A tryptophan set in a loop, close to strand and helix surfaces rich in phenylalanine, marks this site on the large ribosomal subunit protein mL53 from Aspidochirotida. The binder is a nanobody, numbered sequentially along its chain rather than by an antibody scheme. Every structure and every effect on binding here is computed, not measured.

Target sequence: MAKRAFEQVSLQFVKQIRLQFCPWEKSAKETRSFFSIIATNKVRETNPNCKFKTEVKHDGSTPQVLIEFDDGKKLLFKSEHLMCKEMVQKFTAIQQQKVAGAVNGGP

Starting nanobody: EVQLVESGGGVVQPGGSLRLSCVASRITLSGRWMAWYRQTPGNQRDWLATIPADDLTSYADSVKGRFTVSRDNAKNTVYLQMNSLRPEDTALYYCRDLDDHYWGQGTLVTVSS

Here is the predicted structure of the unmutated complex.
């Protein structure tokens, strides 16, 4: 688990998540693990409108995850050198900032 | 020693169906990303389908709509359901563990009249 065992990942304010990886690249394993955590049924229920796309490549390209938020801003993990827990922590921090902005009525 | 063992191959007429099985030993398939490939003589192994830990499966265009990958974690098994088989589907079929890169020995599928 890349996240503390009892904390829930949320997709609130997330529009789309796109995974791209090459199966021949060893570095894609942590990226696949991150995607598996955020794509569970329980996490998807936090925002049923969030779209998930997976692109499997065979050209040796390094893995990446592109996350688009409802406000049009994007988070790109070029995840060749990232651990799954680092990606979960960074994603969650940004997503929680979006929630805090919405609650405080920020324009 | 980790082993992936494919089975269910055989000879089938065009338009027919087969279900391939991939049984793992000495690793647990639950939570692992698994994939199916096939190979004809003299060619590289072609990717067919990927099954992640969840139901967000993906398929090569050549088999989309005809092949379905699934898993049964209680049996430590991944399946490939192949429908509407064509002569060009004749190949040696492999399952693969994408996380630690294990391969099976393959099961032969022959589609011919």

That tryptophan is the target's Trp24, which the nanobody's Tyr37, Arg96 and Trp103 initially touch. Each round makes its swaps in the current lead and is judged against it, beginning with the starting design.

## Round 1: positions 56 and 98

We swap leucine 56 to aspartate in CDR2 and leucine 98 to serine in CDR3. Leu56 rests on the target's Phe35 and Phe52, while Leu98 meets its Phe21 and Pro23 and makes a backbone hydrogen bond to its Arg32. Does this improve, impair or maintain binding?

It likely impairs it, and the variant cannot be placed reliably. Polar side chains may suit these greasy patches poorly, though neither swap can be blamed alone.

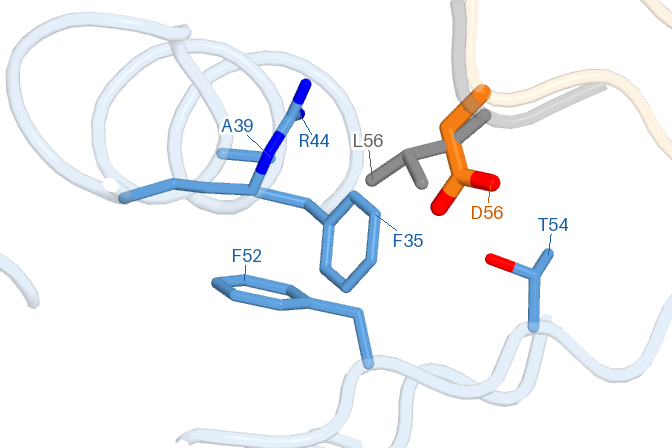
Leucine 56 to aspartate, laid onto the earlier pose near the target's Phe35 and Phe52, with the old side chain gray, the new one orange and target residues blue. Only one of the repeated predictions is pictured each time, with dashes for its possible hydrogen bonds; the text follows the consensus of the predictions, so the two can differ.

## Round 2: position 99

In CDR3, Asp99 leans on the target's Lys29 and forms a salt bridge with its Arg32. What is the verdict on aspartate 99 to asparagine?

Detrimental, by prediction, with an uncertain pose. Asparagine keeps the shape but drops the charge, which probably matters beside two basic residues.

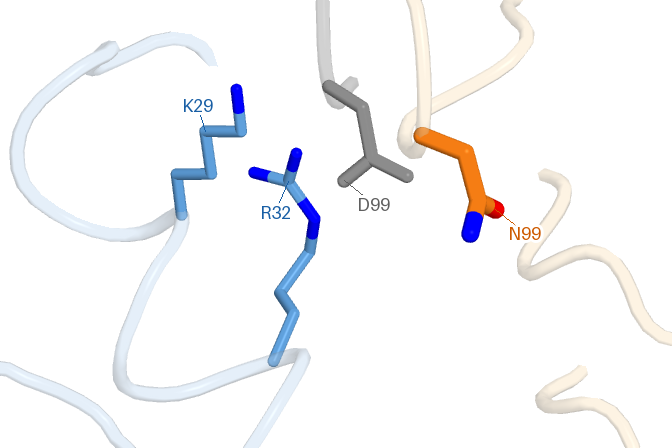
Aspartate 99 to asparagine, with the target's Lys29 and Arg32.

## Round 3: positions 54 and 98

We swap aspartate 54 to asparagine and leucine 98 to glycine. Asp54, in CDR2, grazes the target's Ala39, Thr40 and Arg44, and Leu98 covers its Phe21 and Pro23. Is the variant likely to gain or lose affinity?

It is predicted to lose affinity, and no dependable pose emerges. Glycine could leave a hollow and loosen CDR3, but the two effects cannot be separated.

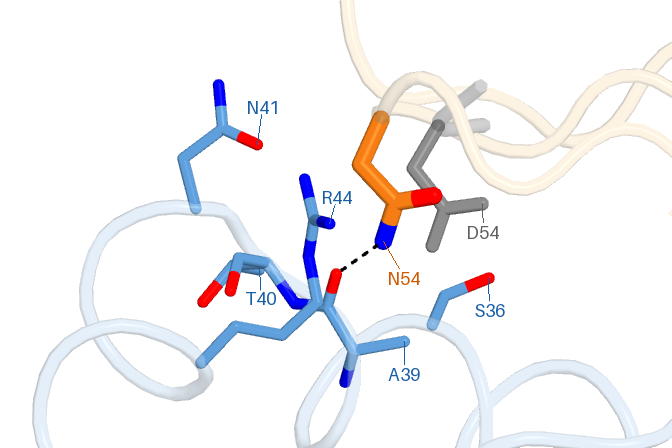
Aspartate 54 to asparagine, with the target's Ala39, Thr40 and Arg44.

## Round 4: positions 53 and 56

Both swaps lie in CDR2: alanine 53 to aspartate and leucine 56 to phenylalanine. Ala53 brushes the target's Ser36, and Leu56 lies against its Phe35 and Phe52. Do they make a better or a worse binder?

A worse one is predicted, its placement unclear. Either the added charge or the bulkier ring might fit badly.

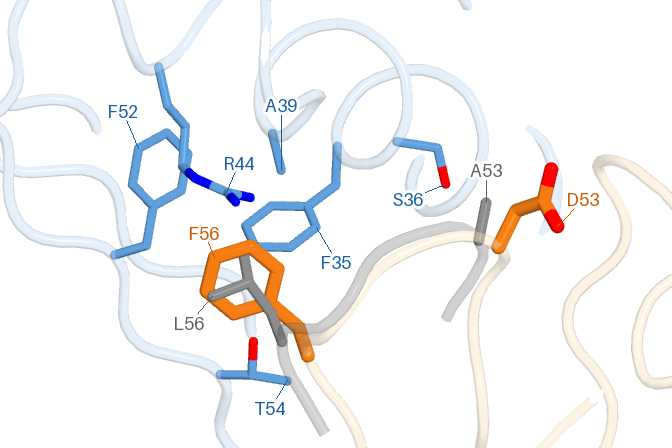
Alanine 53 to aspartate and leucine 56 to phenylalanine, with the target's Phe35, Ser36 and Phe52.

## Round 5: positions 98 and 99

We swap leucine 98 to tyrosine and aspartate 99 to glutamine. The old pair spans the target's Phe21, Pro23, Lys29 and Arg32. Will binding improve, suffer or hold?

It likely suffers, and the pose is doubtful. Losing the charge at 99 could suffice, as round 2 suggests, so tyrosine's share is unknown.

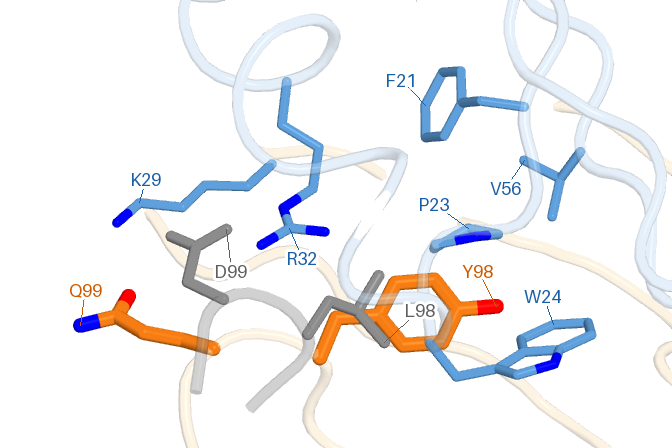
Leucine 98 to tyrosine and aspartate 99 to glutamine, with the target's Phe21, Pro23, Lys29 and Arg32.

## Round 6: positions 56 and 98

Leu56 touches the target's Phe35 and Phe52, and Leu98 its Phe21 and Pro23. What is the verdict on leucine 56 to serine with leucine 98 to glutamine?

The pair is predicted to be detrimental, without a trustworthy pose. As in round 1, polar groups may be poor partners for these rings.

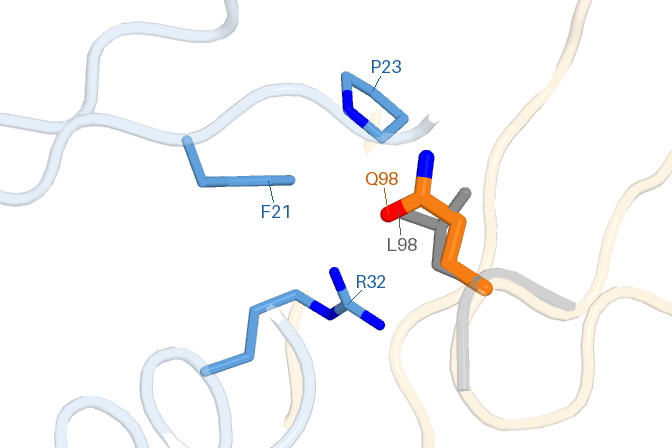
Leucine 98 to glutamine, laid onto the earlier pose near the target's Phe21, Pro23 and Arg32.

## Round 7: positions 56 and 58

We swap leucine 56 to methionine and serine 58 to threonine in CDR2. Leu56 meets the target's Phe35 and Phe52, while Ser58 skims its Thr54 and Val56. Is affinity gained or lost?

It is likely lost, and the pose is unresolved. Both swaps are conservative, and no contacts are available to explain the result. The starting design remains the current lead.

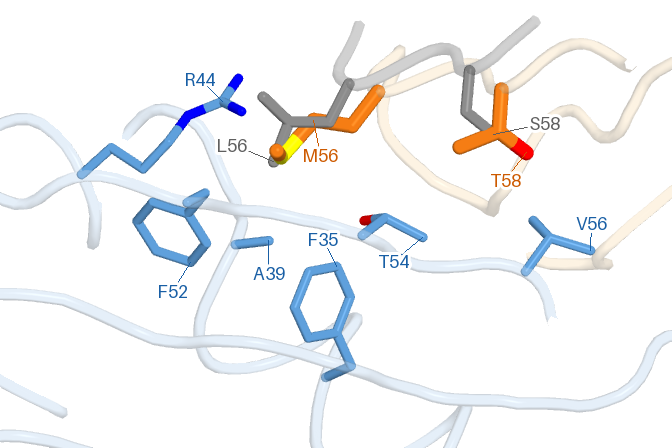
Leucine 56 to methionine and serine 58 to threonine, with the target's Phe35, Phe52, Thr54 and Val56.

## Round 8: positions 54 and 96

We swap aspartate 54 to asparagine and, in CDR3, arginine 96 to tyrosine. Asp54 only grazes the target's Ala39, Thr40 and Arg44. Arg96 lies against its Trp24 and hydrogen-bonds to its Pro23 backbone. Is this a better or a worse binder?

A far better one is predicted, and both swaps enter the current lead. Asn54 touches the target's Ala39 and hydrogen-bonds to its backbone, while Tyr96 keeps the Trp24 contact but gives up the hydrogen bond. The binder's Tyr37 also gains contact with target His58, and Leu98 with target Arg32. An aromatic partner may suit Trp24, though this round cannot divide the credit.

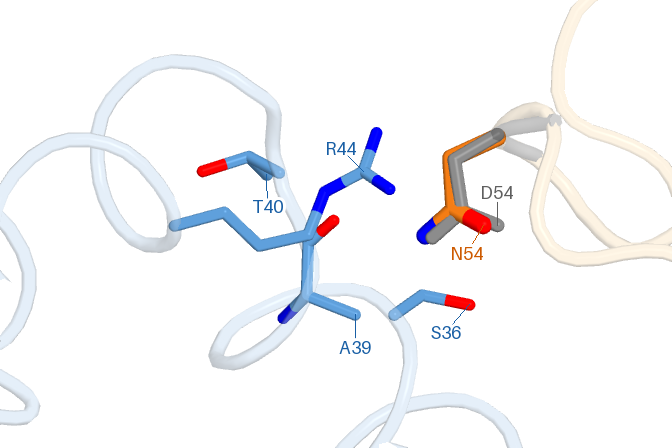
Aspartate 54 to asparagine, with the target's Ser36, Ala39, Thr40 and Arg44.

## Round 9: position 33

Trp33, in CDR1, nestles among the target's Leu19, Phe21, Arg32 and Phe35 and hydrogen-bonds to its Ser36. Does tryptophan 33 to phenylalanine improve, impair or maintain binding?

It likely impairs it severely. The smaller ring loses the target's Phe35 and Ser36, while binder Leu56 slips off Phe35 and Leu98 off Arg32. Tryptophan's breadth and its ring NH probably both count.

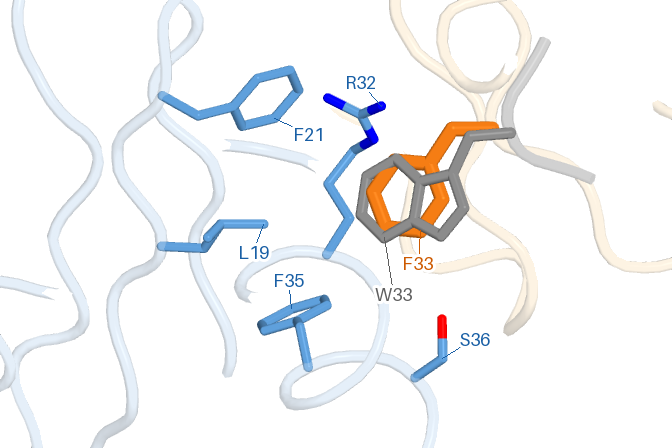
Tryptophan 33 to phenylalanine, with the target's Leu19, Phe21, Arg32, Phe35 and Ser36.

## Round 10: position 50

Thr50, in CDR2, makes only glancing contact with the target's Val56. What is the verdict on threonine 50 to tyrosine?

Strongly detrimental, by prediction. Tyr50 reaches the target's Phe21, Thr54 and Val56 and hydrogen-bonds to Thr54, but binder Tyr37 and Trp103 both leave target Trp24. The large ring may wedge the partners apart.

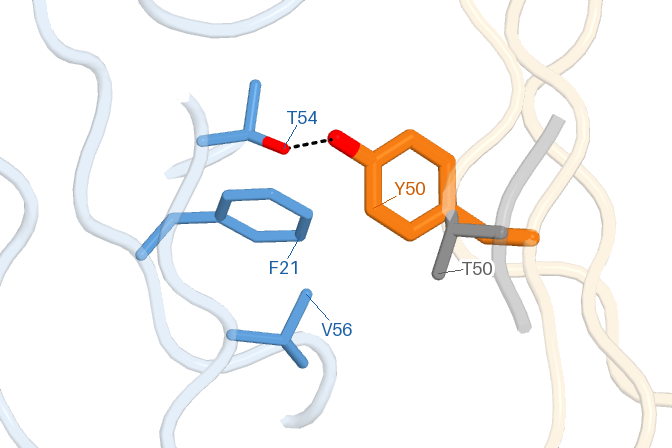
Threonine 50 to tyrosine, with the target's Phe21, Thr54 and Val56.

## Round 11: position 52

Pro52, in CDR2, has no lasting contact with the target. Is proline 52 to serine likely to gain or lose affinity?

It is predicted to gain, and joins the current lead. Serine has no steady contact either, but binder Trp33 now reaches target Thr54, while Leu98 stops resting against target Arg32. The benefit seems indirect, perhaps from a freer loop backbone.

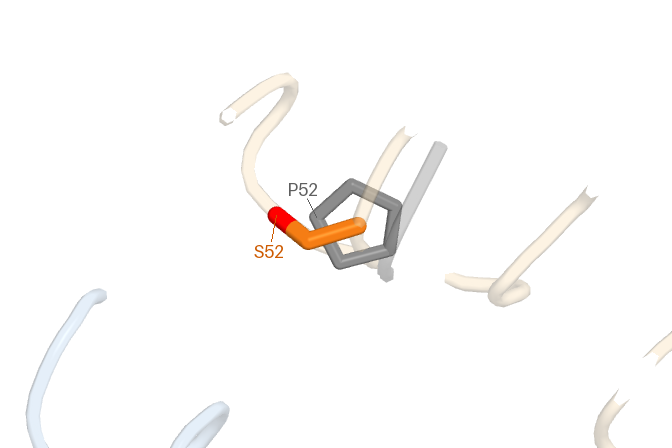
Proline 52 to serine, with no target residue close enough to draw.

## Round 12: position 96

Tyr96 sits against the target's Trp24. Does swapping tyrosine 96 to arginine, the original residue, make a better or a worse binder?

A much worse one is predicted. Arginine touches Trp24 and recovers its bond to the target's Pro23 backbone, but binder Tyr37 loses both its packing and its hydrogen bond with target His58. This isolates the value of Tyr96, which may help seat the neighboring framework.

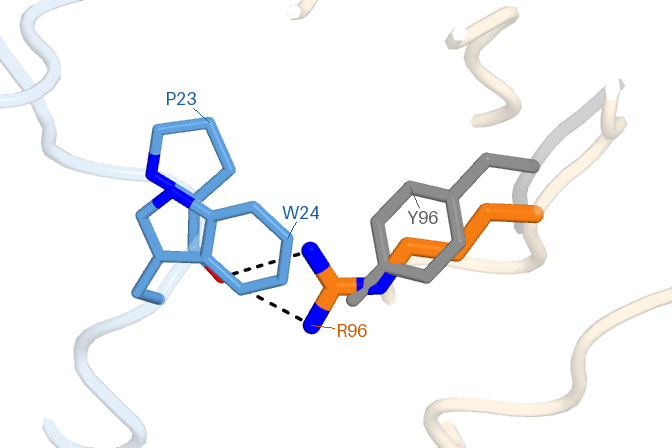
Tyrosine 96 to arginine, with the target's Pro23 and Trp24.

## Round 13: position 98

Leu98 covers the target's Phe21 and Pro23, and its backbone bonds to target Arg32. Will leucine 98 to tryptophan improve, impair or maintain binding?

It likely impairs it. Trp98 keeps those contacts and adds packing against the target's Arg32 and Val56, so the contacts do not explain the loss. The ring may be too bulky to sit comfortably.

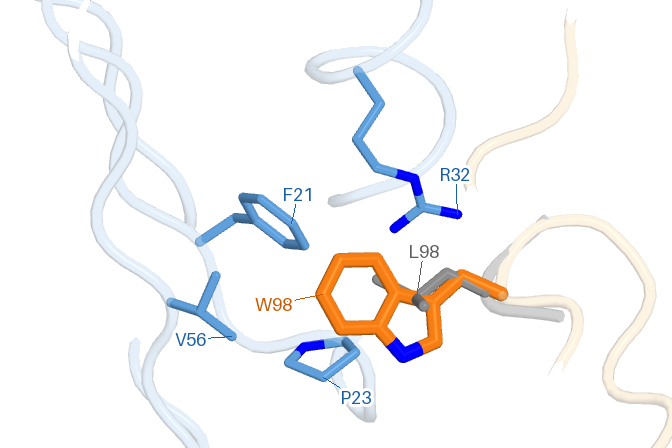
Leucine 98 to tryptophan, with the target's Phe21, Pro23, Arg32 and Val56.

## Round 14: position 99

Asp99 holds a salt bridge with the target's Arg32. What is the verdict on aspartate 99 to alanine?

It is predicted to be very detrimental. Alanine merely brushes the target's Lys29 and Arg32, and binder Asp100 loses its own salt bridge to Lys29. Leu98 regains packing with target Arg32, which apparently cannot replace the charge pairing.

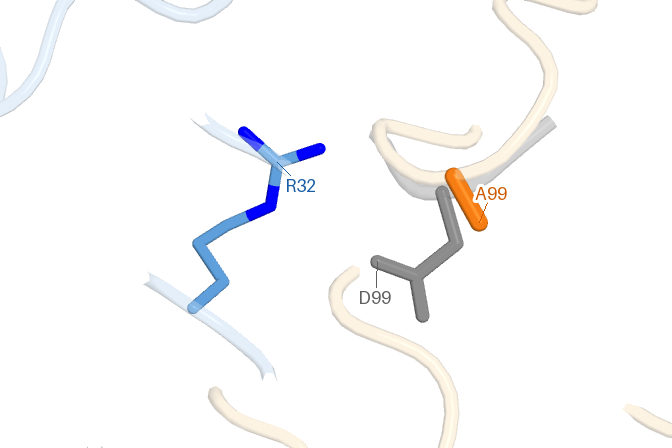
Aspartate 99 to alanine, with the target's Arg32.

## Round 15: position 99

The current lead still pairs Asp99 with the target's Arg32. Does aspartate 99 to tyrosine gain or lose affinity?

It likely loses a great deal. Tyrosine hardly meets Arg32, and the neighbors shift as they do with alanine. Neutral residues of very different sizes all fare poorly here, which points to charge as the requirement.

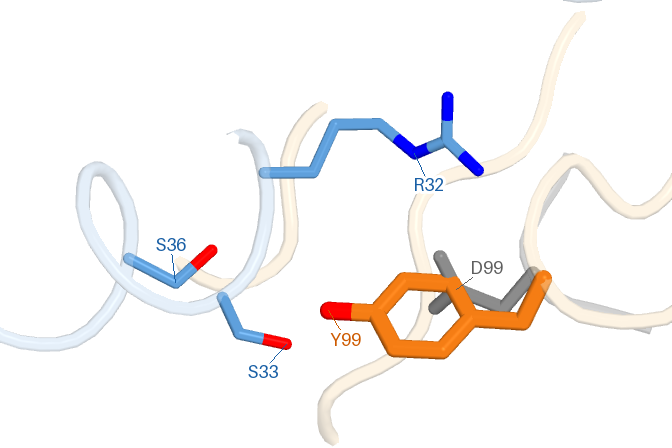
Aspartate 99 to tyrosine, with the target's Arg32, Ser33 and Ser36.

## Round 16: position 33

With Ser52 in the binder, Trp33 touches the target's Thr54 as well as Leu19, Phe21, Arg32, Phe35 and Ser36. In this setting, does tryptophan 33 to phenylalanine give a better or a worse binder?

A far worse one is predicted again. The target's Phe35, Thr54 and Ser36 drop out of contact, and a new hydrogen bond from binder His101 to the target's Pro23 backbone does not compensate. The hollow seems to need the full indole.

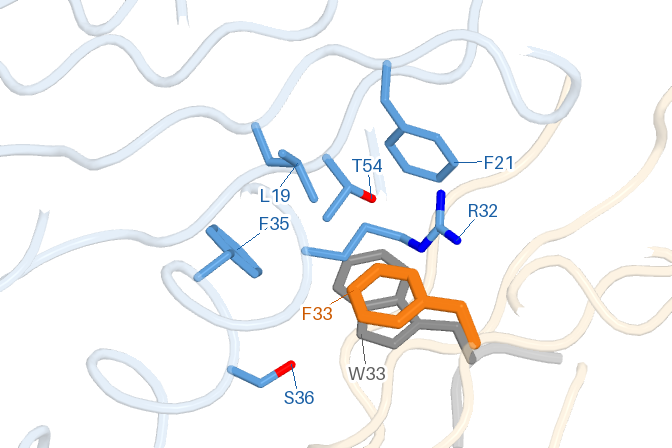
Tryptophan 33 to phenylalanine, with the target's Leu19, Phe21, Arg32, Phe35, Ser36 and Thr54.

## Round 17: position 98

Leu98 still rests on the target's Phe21 and Pro23, with a backbone bond to its Arg32. Does leucine 98 to isoleucine improve, impair or maintain binding?

It likely improves it, and is carried into the current lead. Ile98 keeps both ring contacts and trades the backbone bond for packing against Arg32. Binder Tyr37 gains a hydrogen bond to target Trp24, and Tyr96 now touches target Pro23 and bonds to its backbone, although Asp100 loses target Lys29. Branching nearer the backbone may settle CDR3 against the target's loop.

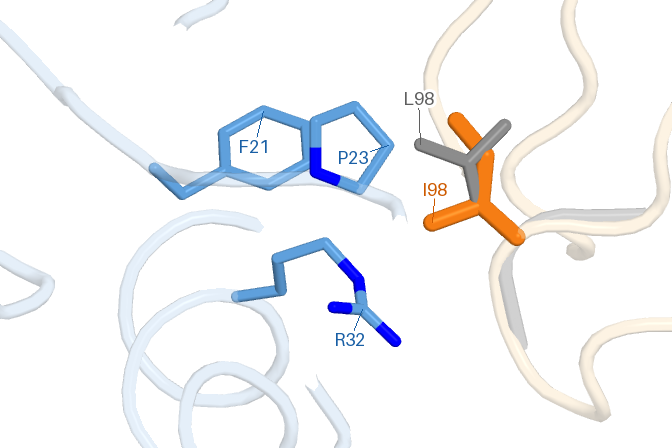
Leucine 98 to isoleucine, with the target's Phe21, Pro23 and Arg32.

## Round 18: position 98

Ile98 fits against the target's Phe21, Pro23 and Arg32. What is the verdict on isoleucine 98 to phenylalanine?

Detrimental, by prediction. Phe98 keeps Phe21 and Pro23 and reverts to a backbone bond with Arg32, but the contacts that binder Tyr37 and Tyr96 gained in round 17 vanish. As with tryptophan, an aromatic ring seems a poorer fit than a compact aliphatic chain.

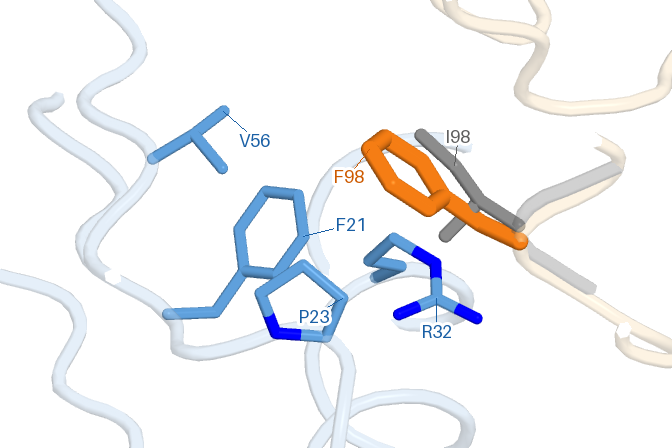
Isoleucine 98 to phenylalanine, with the target's Phe21, Pro23, Arg32 and Val56.

## What this target wants

The best design overall comes from round 17 and carries Ser52, Asn54, Tyr96 and Ile98. It is predicted to bind far better than the start, with a confidently modelled interface.

Final nanobody: EVQLVESGGGVVQPGGSLRLSCVASRITLSGRWMAWYRQTPGNQRDWLATISANDLTSYADSVKGRFTVSRDNAKNTVYLQMNSLRPEDTALYYCYDIDDHYWGQGTLVTVSS

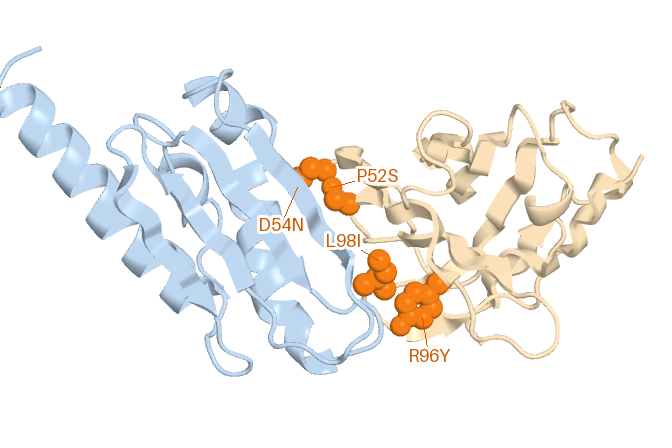
The whole final complex, with the target pale blue, the binder pale orange and side chains that differ from the start as orange spheres.

The predictions favor tryptophan at binder position 33, filling the space among the target's Leu19, Phe21, Arg32 and Phe35 and bonding to its Ser36. They favor aspartate at 99, facing target Arg32, and isoleucine at 98, over target Phe21 and Pro23. Around target Trp24 they prefer tyrosine at 96, alongside the framework's Tyr37 and Trp103, while Tyr37 and Trp47 also hold target His58. These framework residues are never varied.

In CDR2, serine is preferred to proline at 52. Asn54 beside target Ala39 and Leu56 against target Phe35 and Phe52 are reasonable to keep, though neither is tested alone.

The predictions argue against a smaller ring at 33, a neutral residue at 99, arginine at 96, and bulky aromatics at 50 or 98. They also disfavor added contacts that come at the expense of the aromatic cluster around the target's Trp24.